Designing a minibinder against bacterial adenylate kinase

The target is bacterial adenylate kinase: MAQDKIILGFVGLPASGKGTSAEYFQKKYGASTYRFSTMLSDLIKRMYLENNRDNLIKMSEAIRSTFGEDTMAKVMAKDAESDTNNIIVVDGIRRMADIEYLSKLPNFVLIEIFADPHTRYDRITKRSEKSDDKTKTFEQFMEDHKRSTEISIPEVASHATEHIDNNGTTDNLEKNLDEILKKYSNLS

The starting binder is: EDKVYAERFMYKLPNGWLNVYVKKEDGELYIDYEVFAEDPDEEEVKEYIKKAVEEFKELVKKLEEEQ

A model of the two together, with the target as the first chain:
């Protein structure tokens, strides 16, 4: 069998370790990385517009209202399918619509990275390079869960085929990620 | 015996999700939860937390019996 392409989608609450996981595959295995936010910022940049949140929102709305609500999800799946790299990572998955087309591709694996709220809070407050995160209380951190960008994540996570508990060390996370790659590389 | 047991439970709510985290460490039980829903029913959340703790205790009991 010559098929060895794997498309890994990561979903998880903020500070669960999904970004670290994507970075690990990129650095260790040379994986190609795709993000939903990057697609929008690329378009903004191509048009010589200021890359700020207001313009990202306007671009998203214009595309979705003009070409369909599922346009970005289709682009993501097409990009992942067309990439000739053996390992593809898709980051920024937050809604079921984000994986509608990806989930139809052969060798797509949805992985949830999870950690309890105190673990995630500690990670944000200790490793933050921005002063705003350093002053955030646990209560403020928990209130952020009510934002629309996070409220749909558990629904997507409930559809993941792999679940990684990342309450421990980075070494433990990396070991689990290696085992997932080994597991799905052997299925072909 | 100082093994650490931990589990995450997910429950579907009418308008969202509830995550319950239960850990047993050094004989102590620790419980956390997160609600991802607008205006959740507090009694329903309490019942799911109770259910999660009961399920967790059964899981630990089964794991300790599997030697």
């Amino acid at each position: 069998m010559a098929q060895d392409k794997i498309i890994l989608g990561f979903v998880g609450l903020p500070a669960s370790g999904k970004g670290t996981s994507a970075e690990y595959f990129q650095k260790k295995y040379g994986a190609s990385t795709y993000r939903f936010s990057t697609m929008l910022s690329d378009l903004i940049k191509r048009m010589y517009l200021e890359n700020n949140r207001d313009n990202l929102i306007k671009m998203s709305e214009a595309i979705r209202s003009t070409f369909g609500e599922d346009t970005m999800a289709k682009v993501m799946a097409k990009d992942a399918e067309s990439d000739t790299n053996n390992i593809i990572v898709v980051d920024g998955i937050r809604r079921m619509a984000d994986i509608e087309y990806l989930s139809k591709l052969p060798n797509f694996v949805l992985i949830e990275i999870f950690a309890d709220p105190h673990t995630r809070y500690d990670r944000i407050t200790k490793r933050s390079e921005k002063s705003d995160d350093k002053t955030k209380t646990f209560e403020q951190f928990m209130e952020d869960h009510k934002r629309s960008t996070e409220i749909s994540i558990p629904e997507v996570a409930s559809h993941a085929t792999e679940h990684i508990d990342n309450n421990g060390t980075t070494d433990n996370l990396e070991k689990n990620l290696d085992e997932i790659l080994k597991k799905y590389s052997n299925l072909s | 015996e100082d093994k650490v047991y931990a589990e995450r439970f997910m429950y579907k709510l009418p308008n969202g999700w509830l995550n319950v985290y239960v850990k047993k460490e050094d004989g102590e039980l620790y419980i956390d939860y997160e609600v991802f829903a607008e205006d959740p029913d507090e009694e329903e959340v309490k019942e799911y937390i109770k259910k999660a703790v009961e399920e967790f205790k059964e899981l630990v009991k089964k794991l300790e019996e599997e030697q």

All structures, and the effect of every edit, are computed predictions rather than measurements.

1. In silico, the binder edits Lys12→Gly and Phe36→Tyr should sharply lower affinity for the target. In the starting design, our first baseline, Lys12 on strand 1 grazes target Glu155, while Phe36 on strand 3 nestles among target Leu13, His145, Ile151 and Pro154. The variant cannot be placed reliably. A hydroxyl may suit that largely nonpolar patch poorly, and glycine may weaken the strand, but their effects cannot be separated.

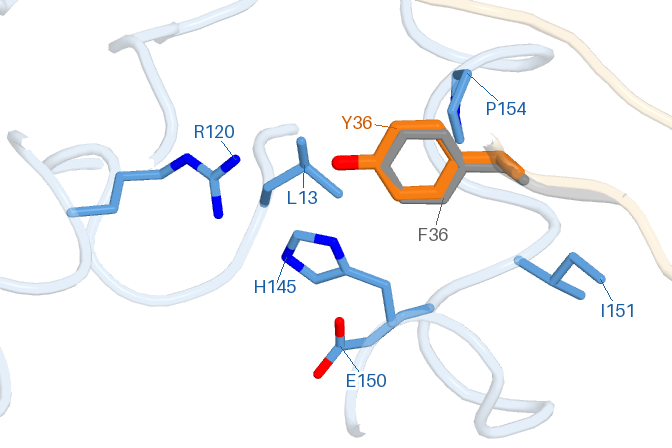
Phe36→Tyr overlaid on the earlier pose, with the old side chain gray, the new one orange, and target residues including Leu13, His145 and Ile151 blue. Dashes in these pictures mark polar contacts in a single prediction; the text follows the consensus of the predictions, so the two can differ.

2. Let's talk about Met10→Gln, Trp17→Leu, Tyr21→Gln and Tyr33→Trp. Together they badly hurt predicted binding. In the baseline, binder Met10 and Trp17 share target Pro154, Tyr21 rests on target Asp116 and Pro117, and Tyr33 brushes target Met142. No dependable complex emerges, perhaps because so much nonpolar packing surface is removed at once.

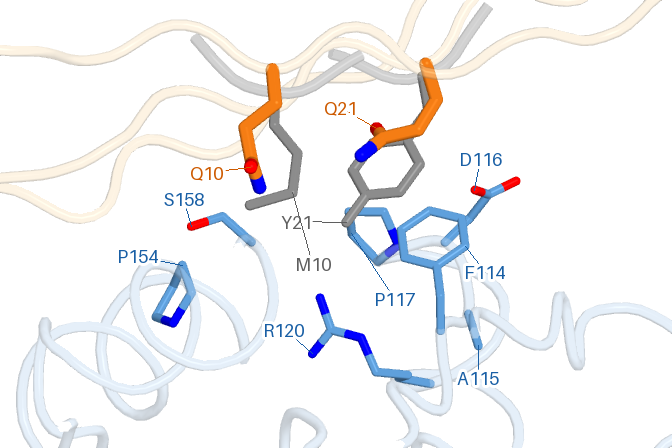
Tyr21→Gln and Met10→Gln, with target Asp116, Pro117 and Pro154.

3. The Asp32→Asn and Ala37→Leu edits seem to hurt modelled binding. On binder strand 3, Asn32 keeps the hydrogen bond to target His118 but gives up the negative charge. In the following loop, leucine loses alanine's faint contact with target Ile151. These small differences do not clearly explain the decline.

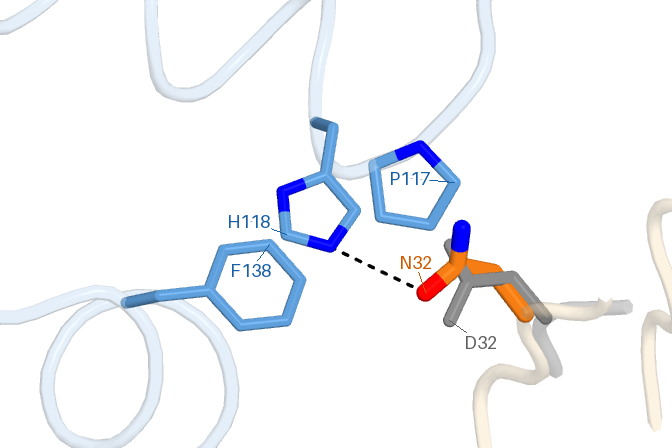
Asp32→Asn, with target Pro117, His118 and Phe138.

4. Prediction places Tyr21→Pro with Tyr33→Trp below the baseline. On binder strand 2, Pro21 still meets target Asp116 but no longer Pro117, and binder Met10 slips off target Pro154. Trp33 makes only the same glancing contact with target Met142. Proline lacks both an aromatic face and a backbone NH for strand pairing, so it is a plausible, though unproven, cause.

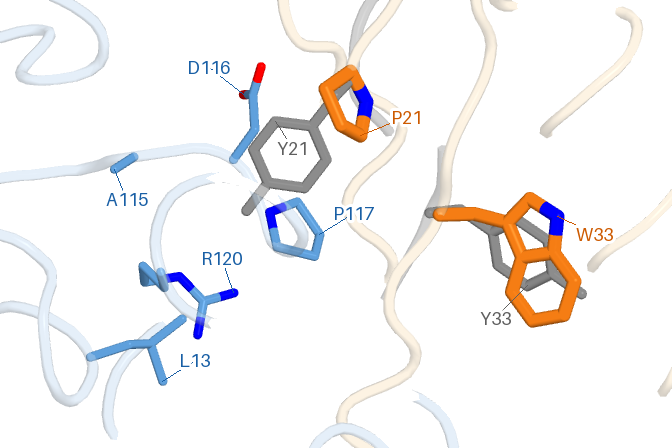
Tyr21→Pro and Tyr33→Trp, with target Asp116 and Pro117.

5. With Tyr21→Arg, Glu34→Gln, Phe36→Tyr and Ala37→Ile present, the binder's hold is expected to loosen greatly. Binder Glu34, on strand 3, normally forms a salt bridge with target Arg120, hydrogen-bonds to His145 and lies against Pro117 and Met142. Neutral glutamine cannot supply that charge pairing. Two aromatic contacts are also altered, however, and the variant has no trustworthy pose to inspect.

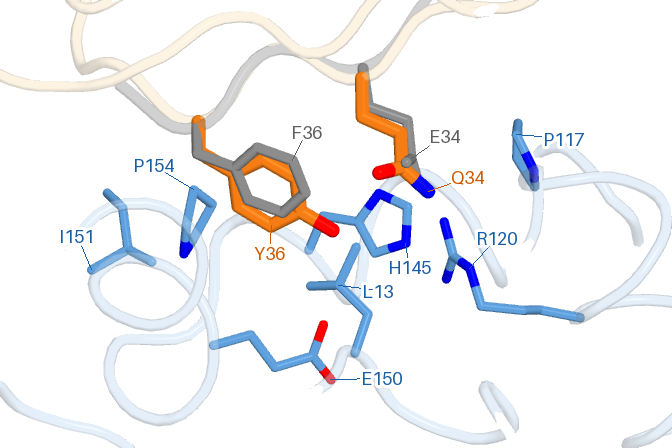
Phe36→Tyr and Glu34→Gln overlaid on the earlier pose, with target Arg120, His145 and Ile151.

6. In silico, Ala37→Ser and Glu38→Lys should raise affinity. Both binder loop residues previously grazed target Ile151. Now both lightly touch target Lys146, and only Ser37 still reaches Ile151. Such marginal contacts do not explain the gain, although swapping an acid for a base might suit a target stretch containing Glu150 and Glu155. Both edits enter the baseline.

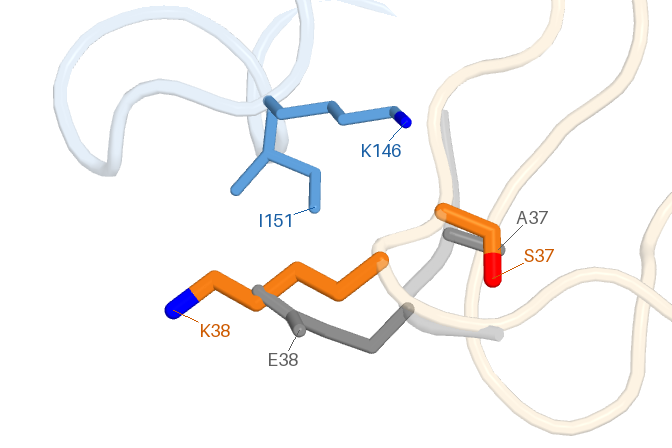
Ala37→Ser and Glu38→Lys, with target Lys146 and Ile151.

7. Let's talk about Trp17→Ile and Tyr21→Phe, both on strand 2. They hurt predicted binding. The broad indole of Trp17 covers target Pro154, Glu155 and Ser158 and hydrogen-bonds to Glu155, whereas isoleucine reaches only Pro154. Phe21 preserves tyrosine's packing, which suggests that position 17 matters more here. Elsewhere, binder Glu34 loses target His145, and binder Met10 shifts from target Pro154 to Ser158.

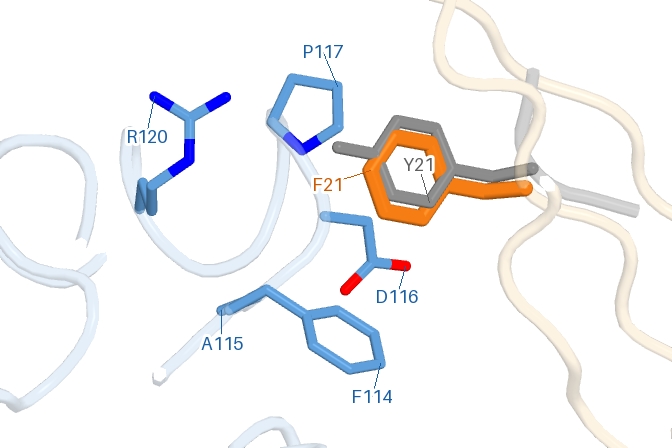
Tyr21→Phe, with target Phe114, Asp116 and Pro117.

8. The Arg8→Asn, Glu34→Phe, Phe36→Met and Ser37→Arg edits seem to hurt modelled binding severely. On strand 1, binder Arg8 ordinarily pairs with target Glu112 and leans on Phe114. This round removes the charges behind the salt bridges to target Glu112 and Arg120, along with the binder's ring at position 36. Any of these losses could explain why no convincing pose remains.

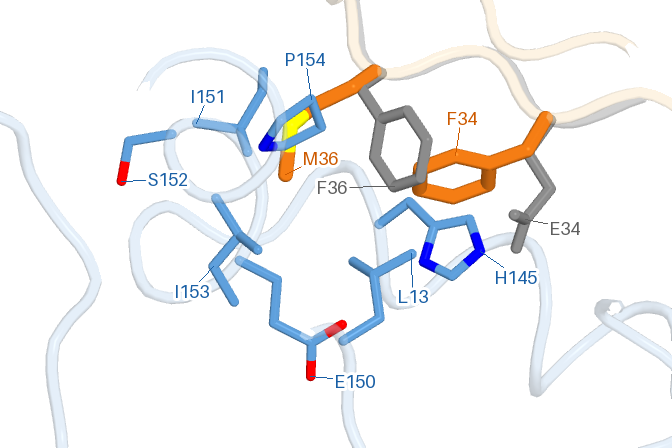
Glu34→Phe and Phe36→Met overlaid on the earlier pose, with target Leu13, His145 and Ile151.

9. Computation places Asn19→Gln below the baseline. This strand 2 residue of the binder skims target Leu13, and the extra methylene lets it skim Pro154 as well. No contact is lost, so the contacts leave the setback unexplained.

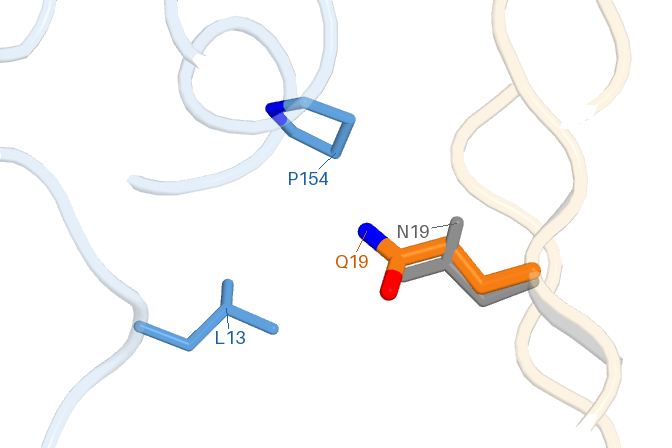
Asn19→Gln, with target Leu13 and Pro154.

10. Provided Arg8→Glu is present, the binder's hold is predicted to loosen drastically. The edit puts a carboxylate where arginine formed a salt bridge with target Glu112 and lay against Phe114, and the binder no longer docks convincingly. Attraction has probably become repulsion. Because this edit comes alone, we can assign the loss to position 8.

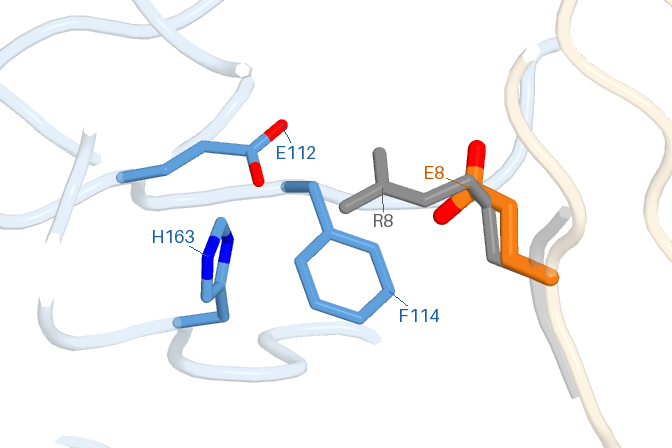
Arg8→Glu overlaid on the earlier pose, with target Glu112, Phe114 and His163.

11. In silico, Trp17→Leu, Tyr21→Phe, Glu34→Asp and Phe36→Asp should greatly lower affinity. With no reliable pose, we must reason from the baseline. The shorter acid at binder position 34 may struggle to reach target Arg120, and Asp36 would bring a charge against nonpolar target Leu13 and Ile151. Shrinking binder Trp17 may add to the cost.

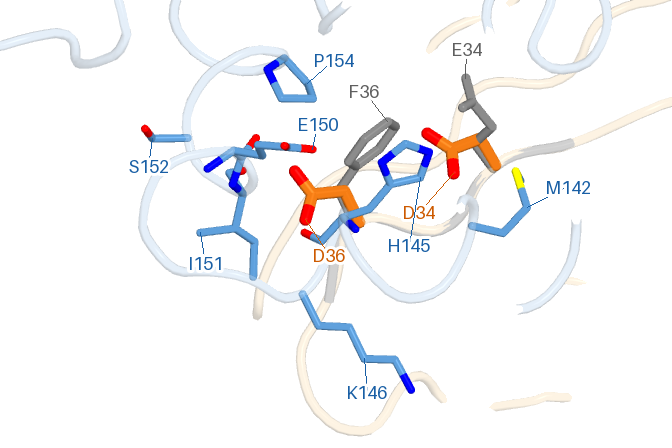
Glu34→Asp and Phe36→Asp overlaid on the earlier pose, with target Met142, His145 and Ile151.

12. Let's talk about Tyr21→Trp. It helps predicted binding. The larger ring keeps tyrosine's contacts with target Asp116 and Pro117 and extends over Phe114 and Ala115. Binder Lys38 also settles against target Ile151. Wider coverage is the likely benefit, consistent with the narrower footprint and poorer result of the proline variant in round 4. Trp21 joins the baseline.

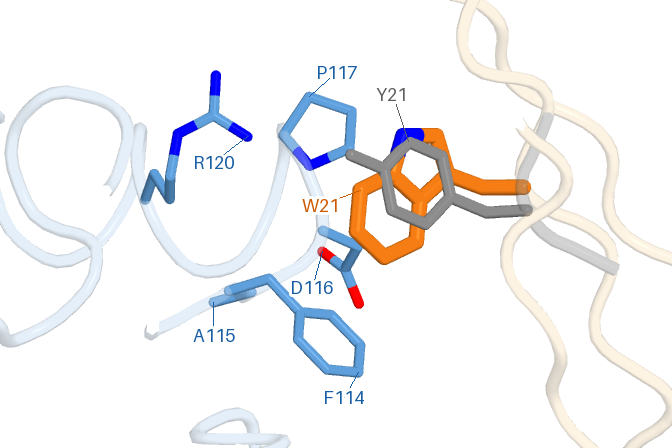
Tyr21→Trp, with target Phe114, Ala115, Asp116 and Pro117.

13. The Met10→Leu, Lys12→Glu, Trp17→Tyr and Phe36→Tyr edits seem to do great harm to computed binding. In the current baseline, binder Lys12 forms a salt bridge with target Glu155, which glutamate would tend to repel. The other three edits all alter side chains around target Pro154. The variant's placement is too uncertain to single out a cause.

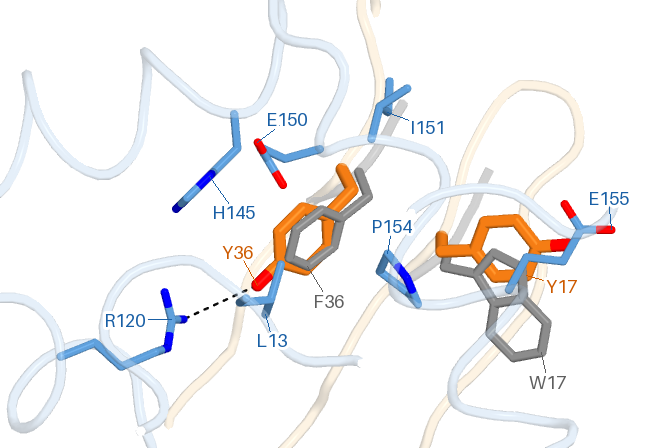
Phe36→Tyr and Trp17→Tyr, with target Ile151, Pro154 and Glu155.

14. Prediction places Trp17→Lys with Asn19→Met far below the baseline. Binder Lys17 gains a salt bridge to target Glu155 but loses tryptophan's contact with Ser158, and binder Lys12 gives up its own bridge. Met19 sits more fully against target Leu13 and Pro154 than asparagine did. One reading is that these new contacts cannot replace the indole's broad surface.

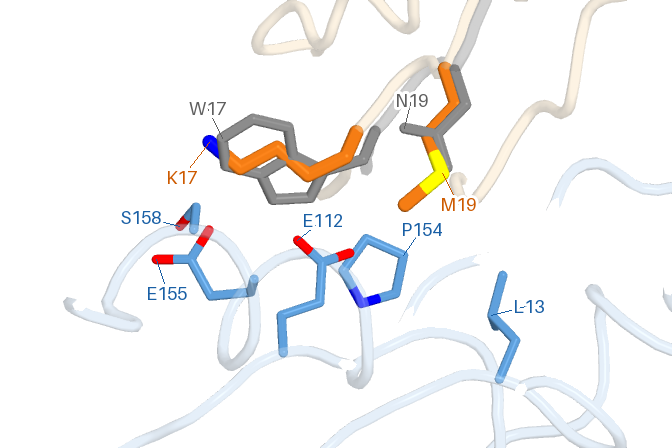
Trp17→Lys and Asn19→Met, with target Leu13, Pro154 and Glu155.

15. With Met10→Arg present, the binder's hold is expected to stay about the same. This strand 1 side chain leaves target Pro154 for Ala157 and Ser158 and forms a salt bridge with Glu112. Meanwhile, target Glu155 loses its salt bridge to binder Lys12 and its hydrogen bond to binder Trp17. Gains and losses may cancel, and the baseline is unchanged.

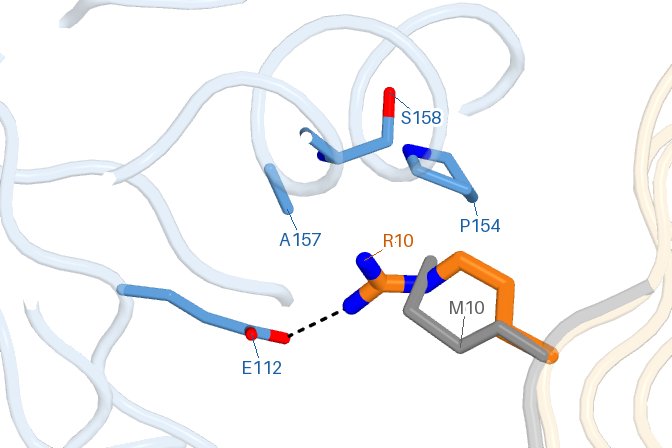
Met10→Arg, with target Glu112, Ala157 and Ser158.

16. In silico, Met10→Arg with Glu64→Lys should not appreciably alter affinity. Arg10 again pairs with target Glu112, this time also touching Pro154 and hydrogen-bonding to the backbone of Ala157, while the same bonds to Glu155 disappear. Position 64, on the binder's helix, has no lasting target contact before or after. Neither edit is kept from this round.

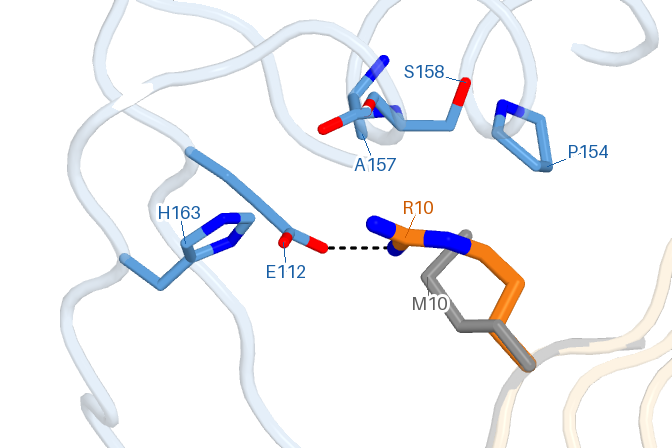
Met10→Arg, with target Glu112, Pro154 and Ala157.

17. The Met10→Arg, Pro14→Lys, Asn19→Gln and Glu28→Lys edits seem to help modelled binding. Arg10 bridges to target Glu112 and rests on Ala157, while Gln19 brushes target Leu13, Glu112 and Pro154. The bonds to target Glu155 are again lost. Binder positions 14, in a loop, and 28, on strand 3, make no persistent target contact. Alone, Arg10 was neutral and Gln19 unfavorable, so the gain may reflect their combination or the added positive charge. All four edits enter the baseline.

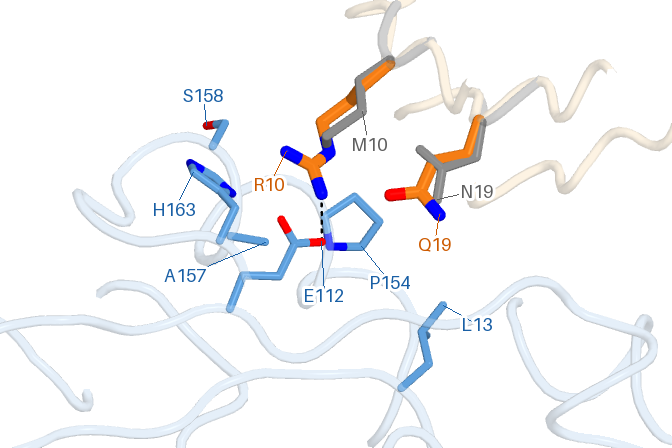
Met10→Arg and Asn19→Gln, with target Leu13, Glu112, Pro154 and Ala157.

18. Computation places Arg8→Tyr, Glu34→Gln, Phe36→Lys and Lys38→Leu far below the baseline. They remove charges that pair with target Glu112 and Arg120, put lysine at the nonpolar patch around target Leu13, and alter a loop contact with target Ile151. No credible pose results, and several of the edits could be responsible.

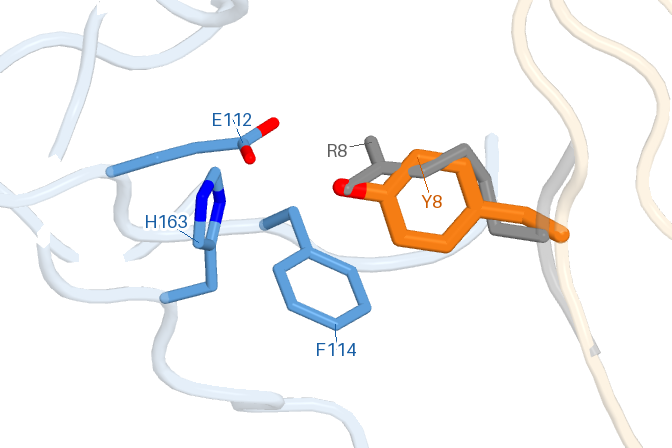
Arg8→Tyr overlaid on the earlier pose, with target Glu112, Phe114 and His163.

The best design comes from round 17 and carries Met10→Arg, Pro14→Lys, Asn19→Gln, Tyr21→Trp, Glu28→Lys, Ala37→Ser and Glu38→Lys. Its interface is confidently modelled, and it is predicted to bind far better than the starting binder.

Its sequence is: EDKVYAERFRYKLKNGWLQVWVKKEDGKLYIDYEVFSKDPDEEEVKEYIKKAVEEFKELVKKLEEEQ

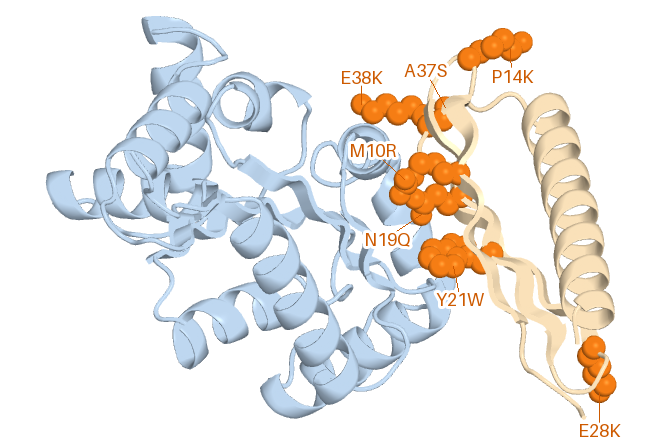
The final complex, with the target pale blue, the binder pale orange, and side chains that differ from the start as orange spheres.

What does this target want? The predictions favor binder strands that combine aromatic packing with matched charges. Single edits give the clearest evidence: arginine at binder position 8, facing target Glu112 and Phe114, and tryptophan at 21, spanning target Phe114 to Pro117. Grouped edits also support keeping binder Trp17 over target Pro154 and Ser158, Glu34 beside target Arg120 and His145, and Phe36 against target Leu13 and Ile151. Support for binder Asp32 at target His118 is weaker. Binder Ser37 and Lys38 are favored as a pair, and Arg10, Lys14, Gln19 and Lys28 as a set.

The predictions argue against an acid at binder position 8 and against replacing binder Trp17, Glu34 or Phe36. Every variant that changed one of those three fared worse, even with a similar side chain, although each carried other edits too.